# Tuning a nanobody against ribosomal silencing factor RsfS

The target is RsfS from Synergistales: MSKEAQAIVKSLSDKHAEKITVMNLGETTTLADTFILATANSDVHMNTLLETTLDTLEALELPARVEGATSARWRLVDAGNLVIHIFSRQGRDYYGIERIWGDAETFVFDEEMTV

The starting binder is a nanobody: QVQLQESGGGLVQAGGSLRLSCAASGTFSYYDLVGWYRQAPGKQREWVAGISRSGSAGYADFVKGRFTISRDNAKNTVFLQMNSLKPEDTAVYYCNRPNSRTIDLDGPWGKGTQVTVSS

A model of the two together, with the target as the first chain:
Amino acid sequence: MSKEAQAIVKSLSDKHAEKITVMNLGETTTLADTFILATANSDVHMNTLLETTLDTLEALELPARVEGATSARWRLVDAGNLVIHIFSRQGRDYYGIERIWGDAETFVFDEEMTV
Amino acid sequence: QVQLQESGGGLVQAGGSLRLSCAASGTFSYYDLVGWYRQAPGKQREWVAGISRSGSAGYADFVKGRFTISRDNAKNTVFLQMNSLKPEDTAVYYCNRPNSRTIDLDGPWGKGTQVTVSS
């Protein structure tokens, strides 16, 4: 797992994100190399997770674009090879993200970083 | 912005098959996911299946093994092949792309396509 992905996972964990999940999509073609998924328990918490993600990417000098910055369900931070998905609990399952890439190499971090 | 239109529904006997189409008016972004959803009368809309631009696909537990989602990049179309249909699959089926500039919103939803499975 890249240094950049580890930094994002740590920042999300420090802000108590739920079910932090790293999915390795591979290095081929037109997709990002890595997805990081995190779940918030409130709209305020979604704001906090988005903010800490952007602050961490800035510290890493990675340009980022945000989609759905005020969404109650799903916020996306596109940092190129690394894409961060912040969901509400309802949004986490509503869009089927984990099932769509269920065959990807996946690591789940539940308040302990073991990888 | 990509616009989506559903077609291919109809009336079929239990055990039968249908193929739904979701036609797009433009190209998807790399992160857009196209999902099929369904809503039976008096029930909440529920996710059925989804597919990424690269072709990665996922399914809800209740339909896995009977339905196959696929895409034809040349036609900008996503399909849902529905086999071994059951009366409980009766619903209006919608396609939608939640990963757009408007992902805060649950749509707009199209008219959908009616699937009716008789016993």

The site spans a target sheet, including W74, L76 and D78, and a helical region with adjoining loops, running from Y94 to W101. The nanobody meets it with all three CDR loops and part of its framework. Numbering is sequential along each chain, rather than following an antibody scheme.

None of these binders has been made or tested, so every structure and binding effect is a prediction.

## Trial 1: P98V

Is binding impaired by P98V in the starting design?

Prediction: Not at all; it is greatly enhanced. Valine at this CDR3 position rests against the target's W74 and Y95, just as proline did. The pose shifts, bringing binder W47 onto target Y94 and drawing binder S56 away from target I100 and W101. Removing proline's backbone constraint may let the loop settle better against the aromatic rings. P98V is kept.

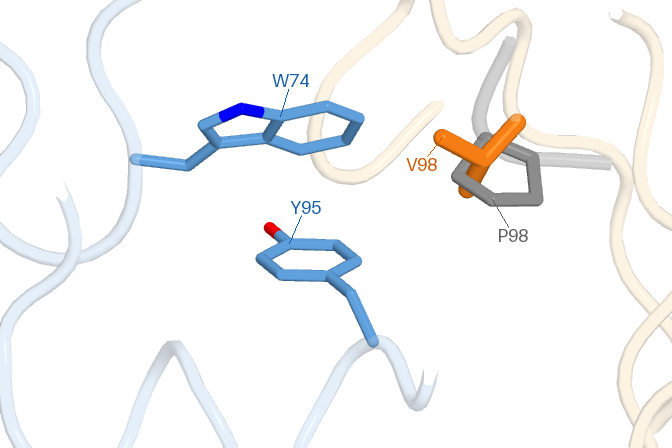
P98V beside target W74 and Y95, with the old binder overlaid on the new pose, the old side chain gray, the new one orange and target residues blue. The close-ups each come from a single predicted structure, whose polar contacts are dashed; a bond that most other predictions lack is treated as absent in the text.

## Trial 2: Y30E

If Y30E were the only difference from the best design so far, would binding stay the same?

Prediction: No, it would increase. The CDR1 tyrosine lay against target G26 and E27, hydrogen-bonding to the G26 backbone. Glutamate instead bonds to target T30 and touches L31. That hydrogen bond plausibly suits a carboxylate, although binder R53 loses its salt bridge to target E27. Y30E is carried forward.

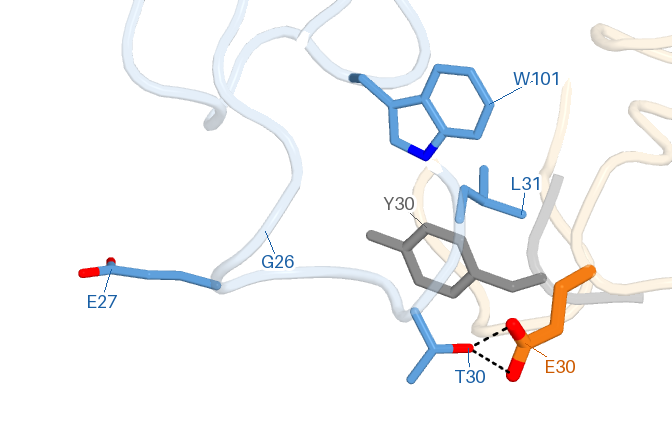
Y30E with target G26, E27, T30 and L31.

## Trial 3: I103M

Does I103M loosen the binder's hold on the target?

Prediction: No, the hold becomes firmer. In CDR3, methionine keeps isoleucine's contacts with target E67, W74 and L76, and trades R75 for G68. Its flexible, unbranched chain may follow this surface more closely. Binder Y31 also regains a hydrogen bond to target D33 that had lapsed with Y30E. I103M stays.

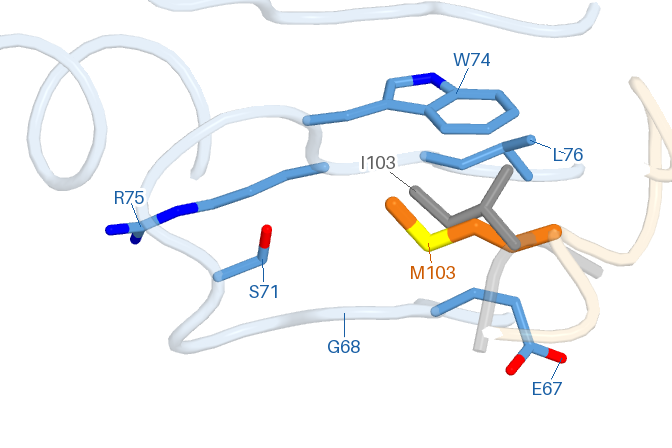
I103M among target E67, G68, W74, R75 and L76.

## Trial 4: S54R

Does S54R weaken or strengthen binding?

Prediction: It weakens it. The CDR2 serine had no lasting contact, and arginine only grazes target T28. Nearby, binder S56 exchanges packing on target I100 for a hydrogen bond to its backbone. These small changes do not explain the decline, and serine is retained for this step.

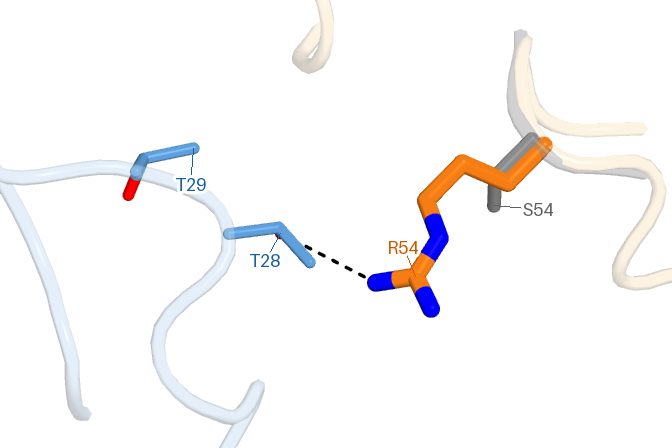
S54R near target T28 and T29.

## Trial 5: S100F

Does the S100F variant gain or lose affinity?

Prediction: It loses a great deal. The CDR3 serine sat against target F35 and W101, and phenylalanine reaches L31 and W74 as well. However, binder Y31 and R101 lose their hydrogen bond and salt bridge, respectively, to target D33. The ring may be crowding its neighbours out of place. S100F is dropped.

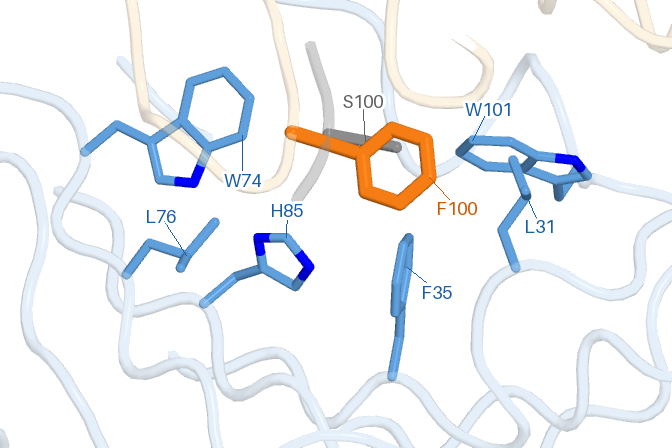
S100F among target L31, F35, W74 and W101.

## Trial 6: L105E

Is binding impaired by L105E?

Prediction: No, it is essentially preserved. This CDR3 leucine has no consistent target contact in the best design so far, and glutamate merely brushes target Y95. With little to lose or gain here, the charge seems tolerated. Leucine remains.

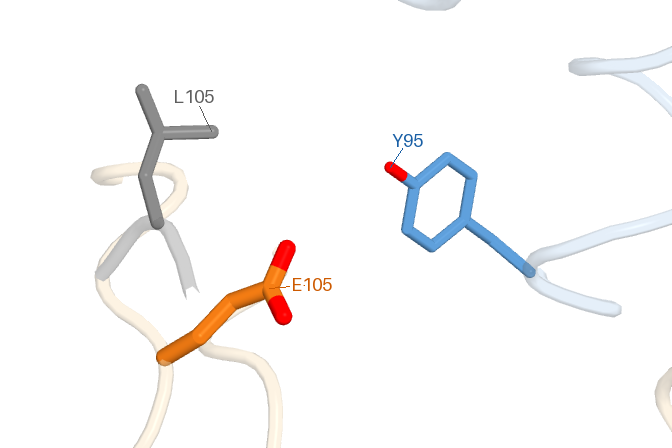
L105E near target Y95, with the old binder overlaid on the new pose.

## Trial 7: Y31F/S52T

With Y31F/S52T as the only difference, would binding remain the same?

Prediction: No, it would fall sharply. In CDR1, Y31 lay against target L31 and D33 and hydrogen-bonded to D33. Phenylalanine lacks the hydroxyl and only skims target T29. In CDR2, threonine keeps serine's contact with target W101. The visible loss is mostly in CDR1, but neither substitution is tested alone, so the blame cannot be assigned. Both are discarded.

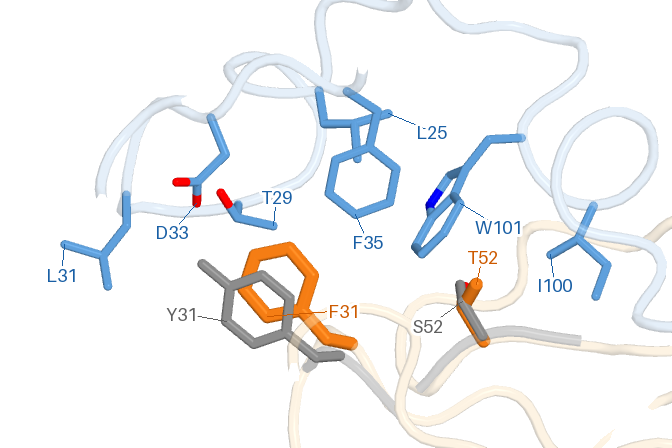
Y31F/S52T with target T29, L31, D33 and W101.

## Trial 8: Y31L/S54D

Might Y31L/S54D reduce the binder's grip?

Prediction: Yes, greatly. Leucine touches target L31, L76 and D78 but cannot make tyrosine's hydrogen bond to D33. Aspartate bonds to target T29, where serine had no steady partner. The pose shifts: binder S100 leaves target F35 and W101, and binder R101 loses its salt bridge to target D33. Those losses may outweigh the new contacts, though either substitution could be responsible. Neither is kept.

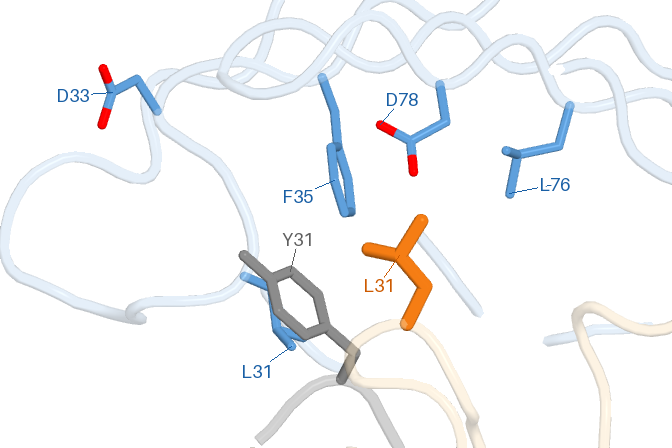
Y31L with target L31, D33, L76 and D78.

## Trial 9: G58L

Does G58L strengthen binding or weaken it?

Prediction: It weakens it severely. The CDR2 glycine lightly touches target R99 and I100, whereas the leucine variant cannot be placed reliably on the target. There may be no room for a bulky side chain, but the uncertain structure cannot confirm that. Glycine stays.

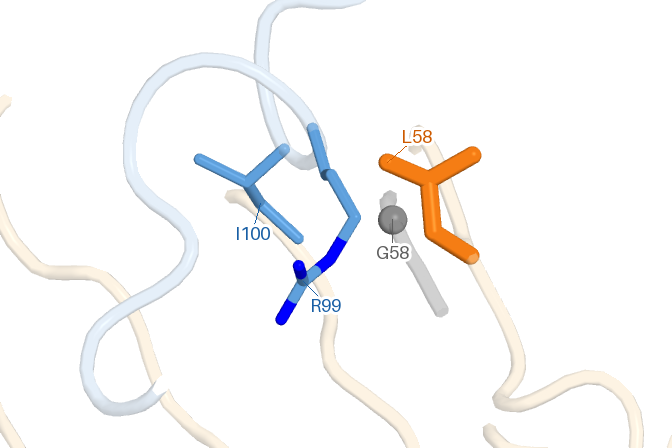
G58L near target R99 and I100.

## Trial 10: S100Y

Is affinity gained or lost with S100Y?

Prediction: Much of it is lost. Tyrosine keeps serine's contacts with target F35 and W101 and adds W74. As with phenylalanine, binder Y31 parts from target D33, and here binder L33 also leaves target I97. Adding a hydroxyl does not rescue the ring, which points toward bulk as the problem. S100Y is set aside.

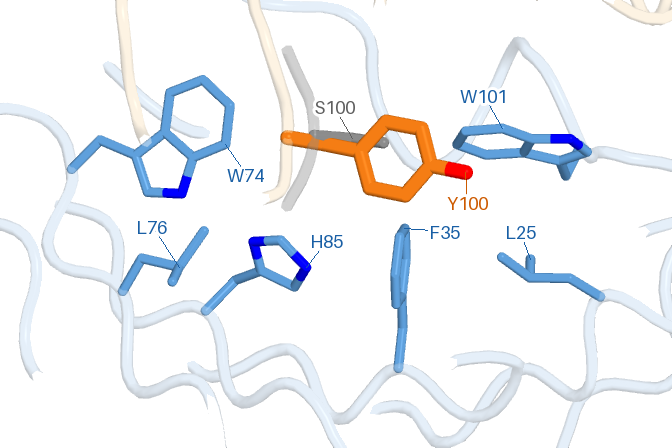
S100Y among target F35, W74 and W101.

## Trial 11: S54R/G107E

Is binding impaired by S54R/G107E?

Prediction: No, it is enhanced. Arginine grazes target T28 and T29, which serine did not, while CDR3 position 107 makes no steady contact as glycine or glutamate. Binder S56 trades packing on target I100 for hydrogen bonds to the I100 backbone and target D103. Since S54R alone was unfavorable, G107E makes the difference in this pairing, perhaps through loop shape or overall charge; its contacts offer no explanation. Both are carried forward.

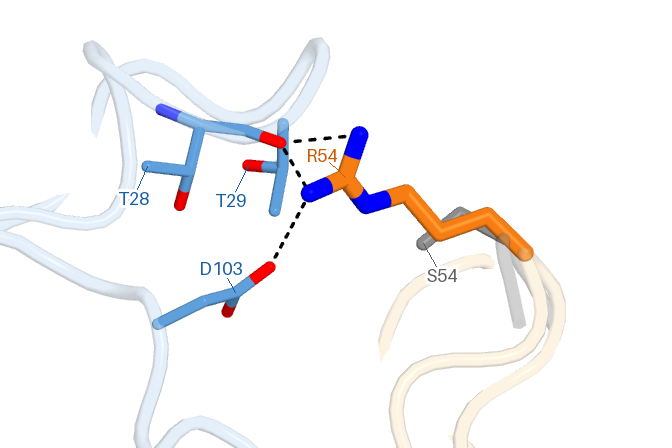
S54R, from the S54R/G107E pair, with target T28, T29 and D103.

## Trial 12: G58L/L105V

If G58L/L105V were added to the best design so far, would binding be unchanged?

Prediction: No, it would drop steeply. Before the change, G58 skims target R99 and I100, and CDR3's L105 now lies against target W74 and Y95. Afterward, no trustworthy pose emerges. G58L alone had the same effect earlier, so it is the likelier cause, and we learn little about valine. The pair is dropped.

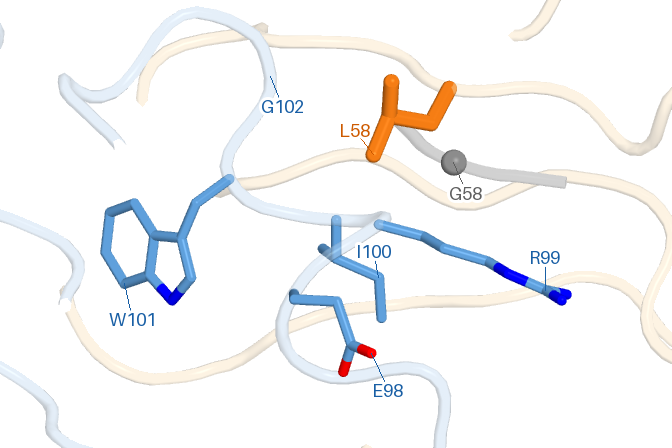
G58L, from the G58L/L105V pair, near target R99, I100 and W101.

## Trial 13: R101P

Does R101P loosen the hold on the target?

Prediction: Yes, drastically. This CDR3 arginine forms salt bridges with target D33 and D78, lies against V83 and hydrogen-bonds to the G80 backbone. With proline, the binding pose is uncertain. Proline both removes the charge and restricts the backbone, and either could matter. Arginine stays.

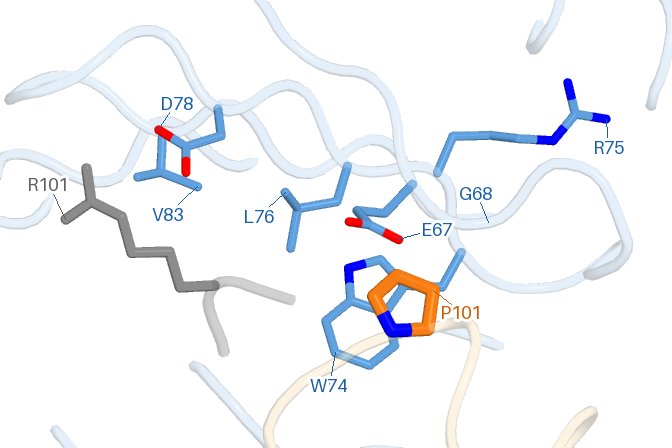
R101P overlaid on the earlier design's pose, with target residues including L76, D78 and V83.

## Trial 14: T102G

Does T102G weaken or strengthen binding?

Prediction: It weakens it greatly. The CDR3 threonine only brushes target R65, E67 and L76, and glycine still brushes the last two. Elsewhere, binder M103 loses target E67, binder L33 loses target I97, and binder S56 loses target D103. Threonine may brace a loop that glycine leaves too flexible. T102G is not kept.

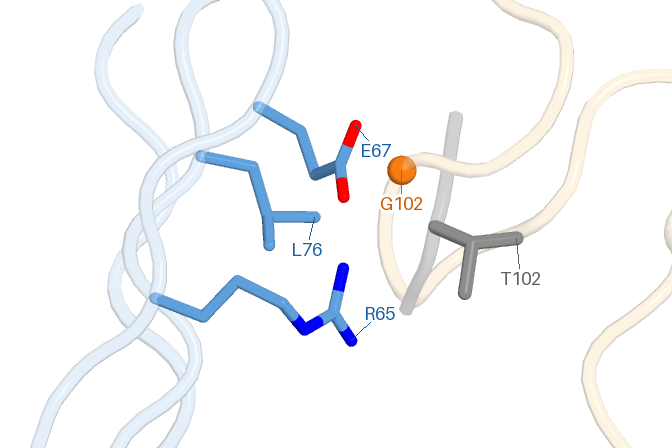
T102G near target R65, E67 and L76.

## Trial 15: S100W

Does the S100W variant gain or lose affinity?

Prediction: It loses affinity. Tryptophan adds target L31, W74 and V83 to serine's partners, F35 and W101, but the backbone hydrogen bond from this position to target H85 is no longer seen. Binder Y31 again loses its bond to target D33. Every aromatic tried here adds packing while disturbing neighbours, suggesting that the space suits a small residue. Serine remains.

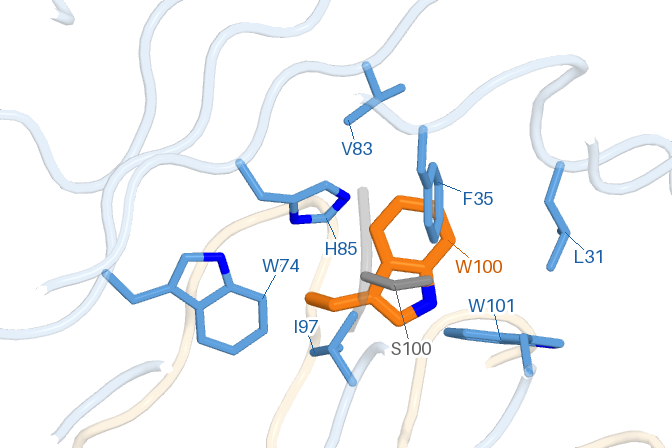
S100W among target L31, F35, W74, V83, H85 and W101.

## Trial 16: Y31D

Is binding impaired by Y31D?

Prediction: No, it is about the same. Tyrosine lay against target L31, D33 and F35 and hydrogen-bonded to D33, while aspartate scarcely reaches L31. New hydrogen bonds from binder W47 and A57 to the backbones of target Y95 and I100 may compensate, although binder S56 loses its own. Tyrosine's bond therefore looks dispensable here, which cautions against blaming earlier declines on its loss alone. Y31D is not adopted.

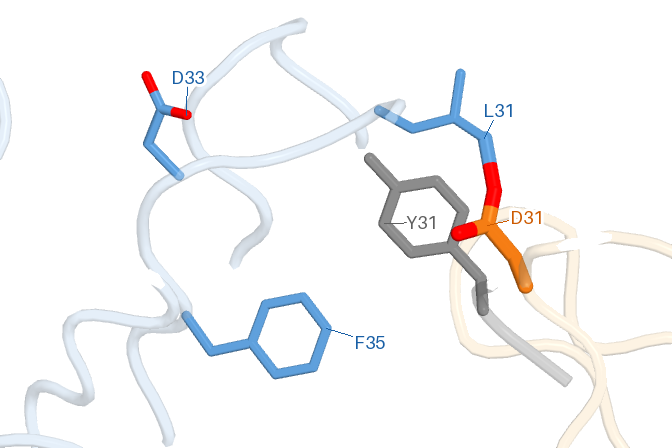
Y31D near target L31, D33 and F35.

## The final design

The best design overall comes from trial 11 and carries Y30E/S54R/P98V/I103M/G107E. It is predicted to bind far better than the start, with a confidently modelled interface.

Its sequence is: QVQLQESGGGLVQAGGSLRLSCAASGTFSEYDLVGWYRQAPGKQREWVAGISRRGSAGYADFVKGRFTISRDNAKNTVFLQMNSLKPEDTAVYYCNRVNSRTMDLDEPWGKGTQVTVSS

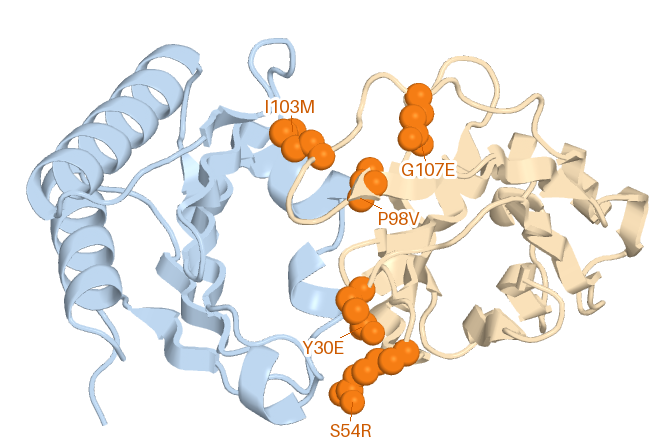
The final complex, with the target pale blue, the binder pale orange and the side chains that differ from the start as orange spheres.

## What this target wants from a binder

The predictions favor nonpolar side chains around the target's W74, with valine at binder position 98 and methionine at 103. They also favor keeping R101 between target D33 and D78, and glutamate at binder position 30 beside the target's T30–L31 loop. Binder L33, Y37, W47 and S52 cover the target's Y94–W101 stretch, and binder D61 pairs with target R99, though none of these five is varied alone.

The modelled interface prefers small residues at binder positions 58 and 100, and threonine over glycine at 102. Position 31 accepts tyrosine or aspartate, and S54R helps only in company with G107E. The substitutions the predictions argue against most consistently are aromatic rings at 100 and leucine at 58, with proline at 101 and glycine at 102 also costly.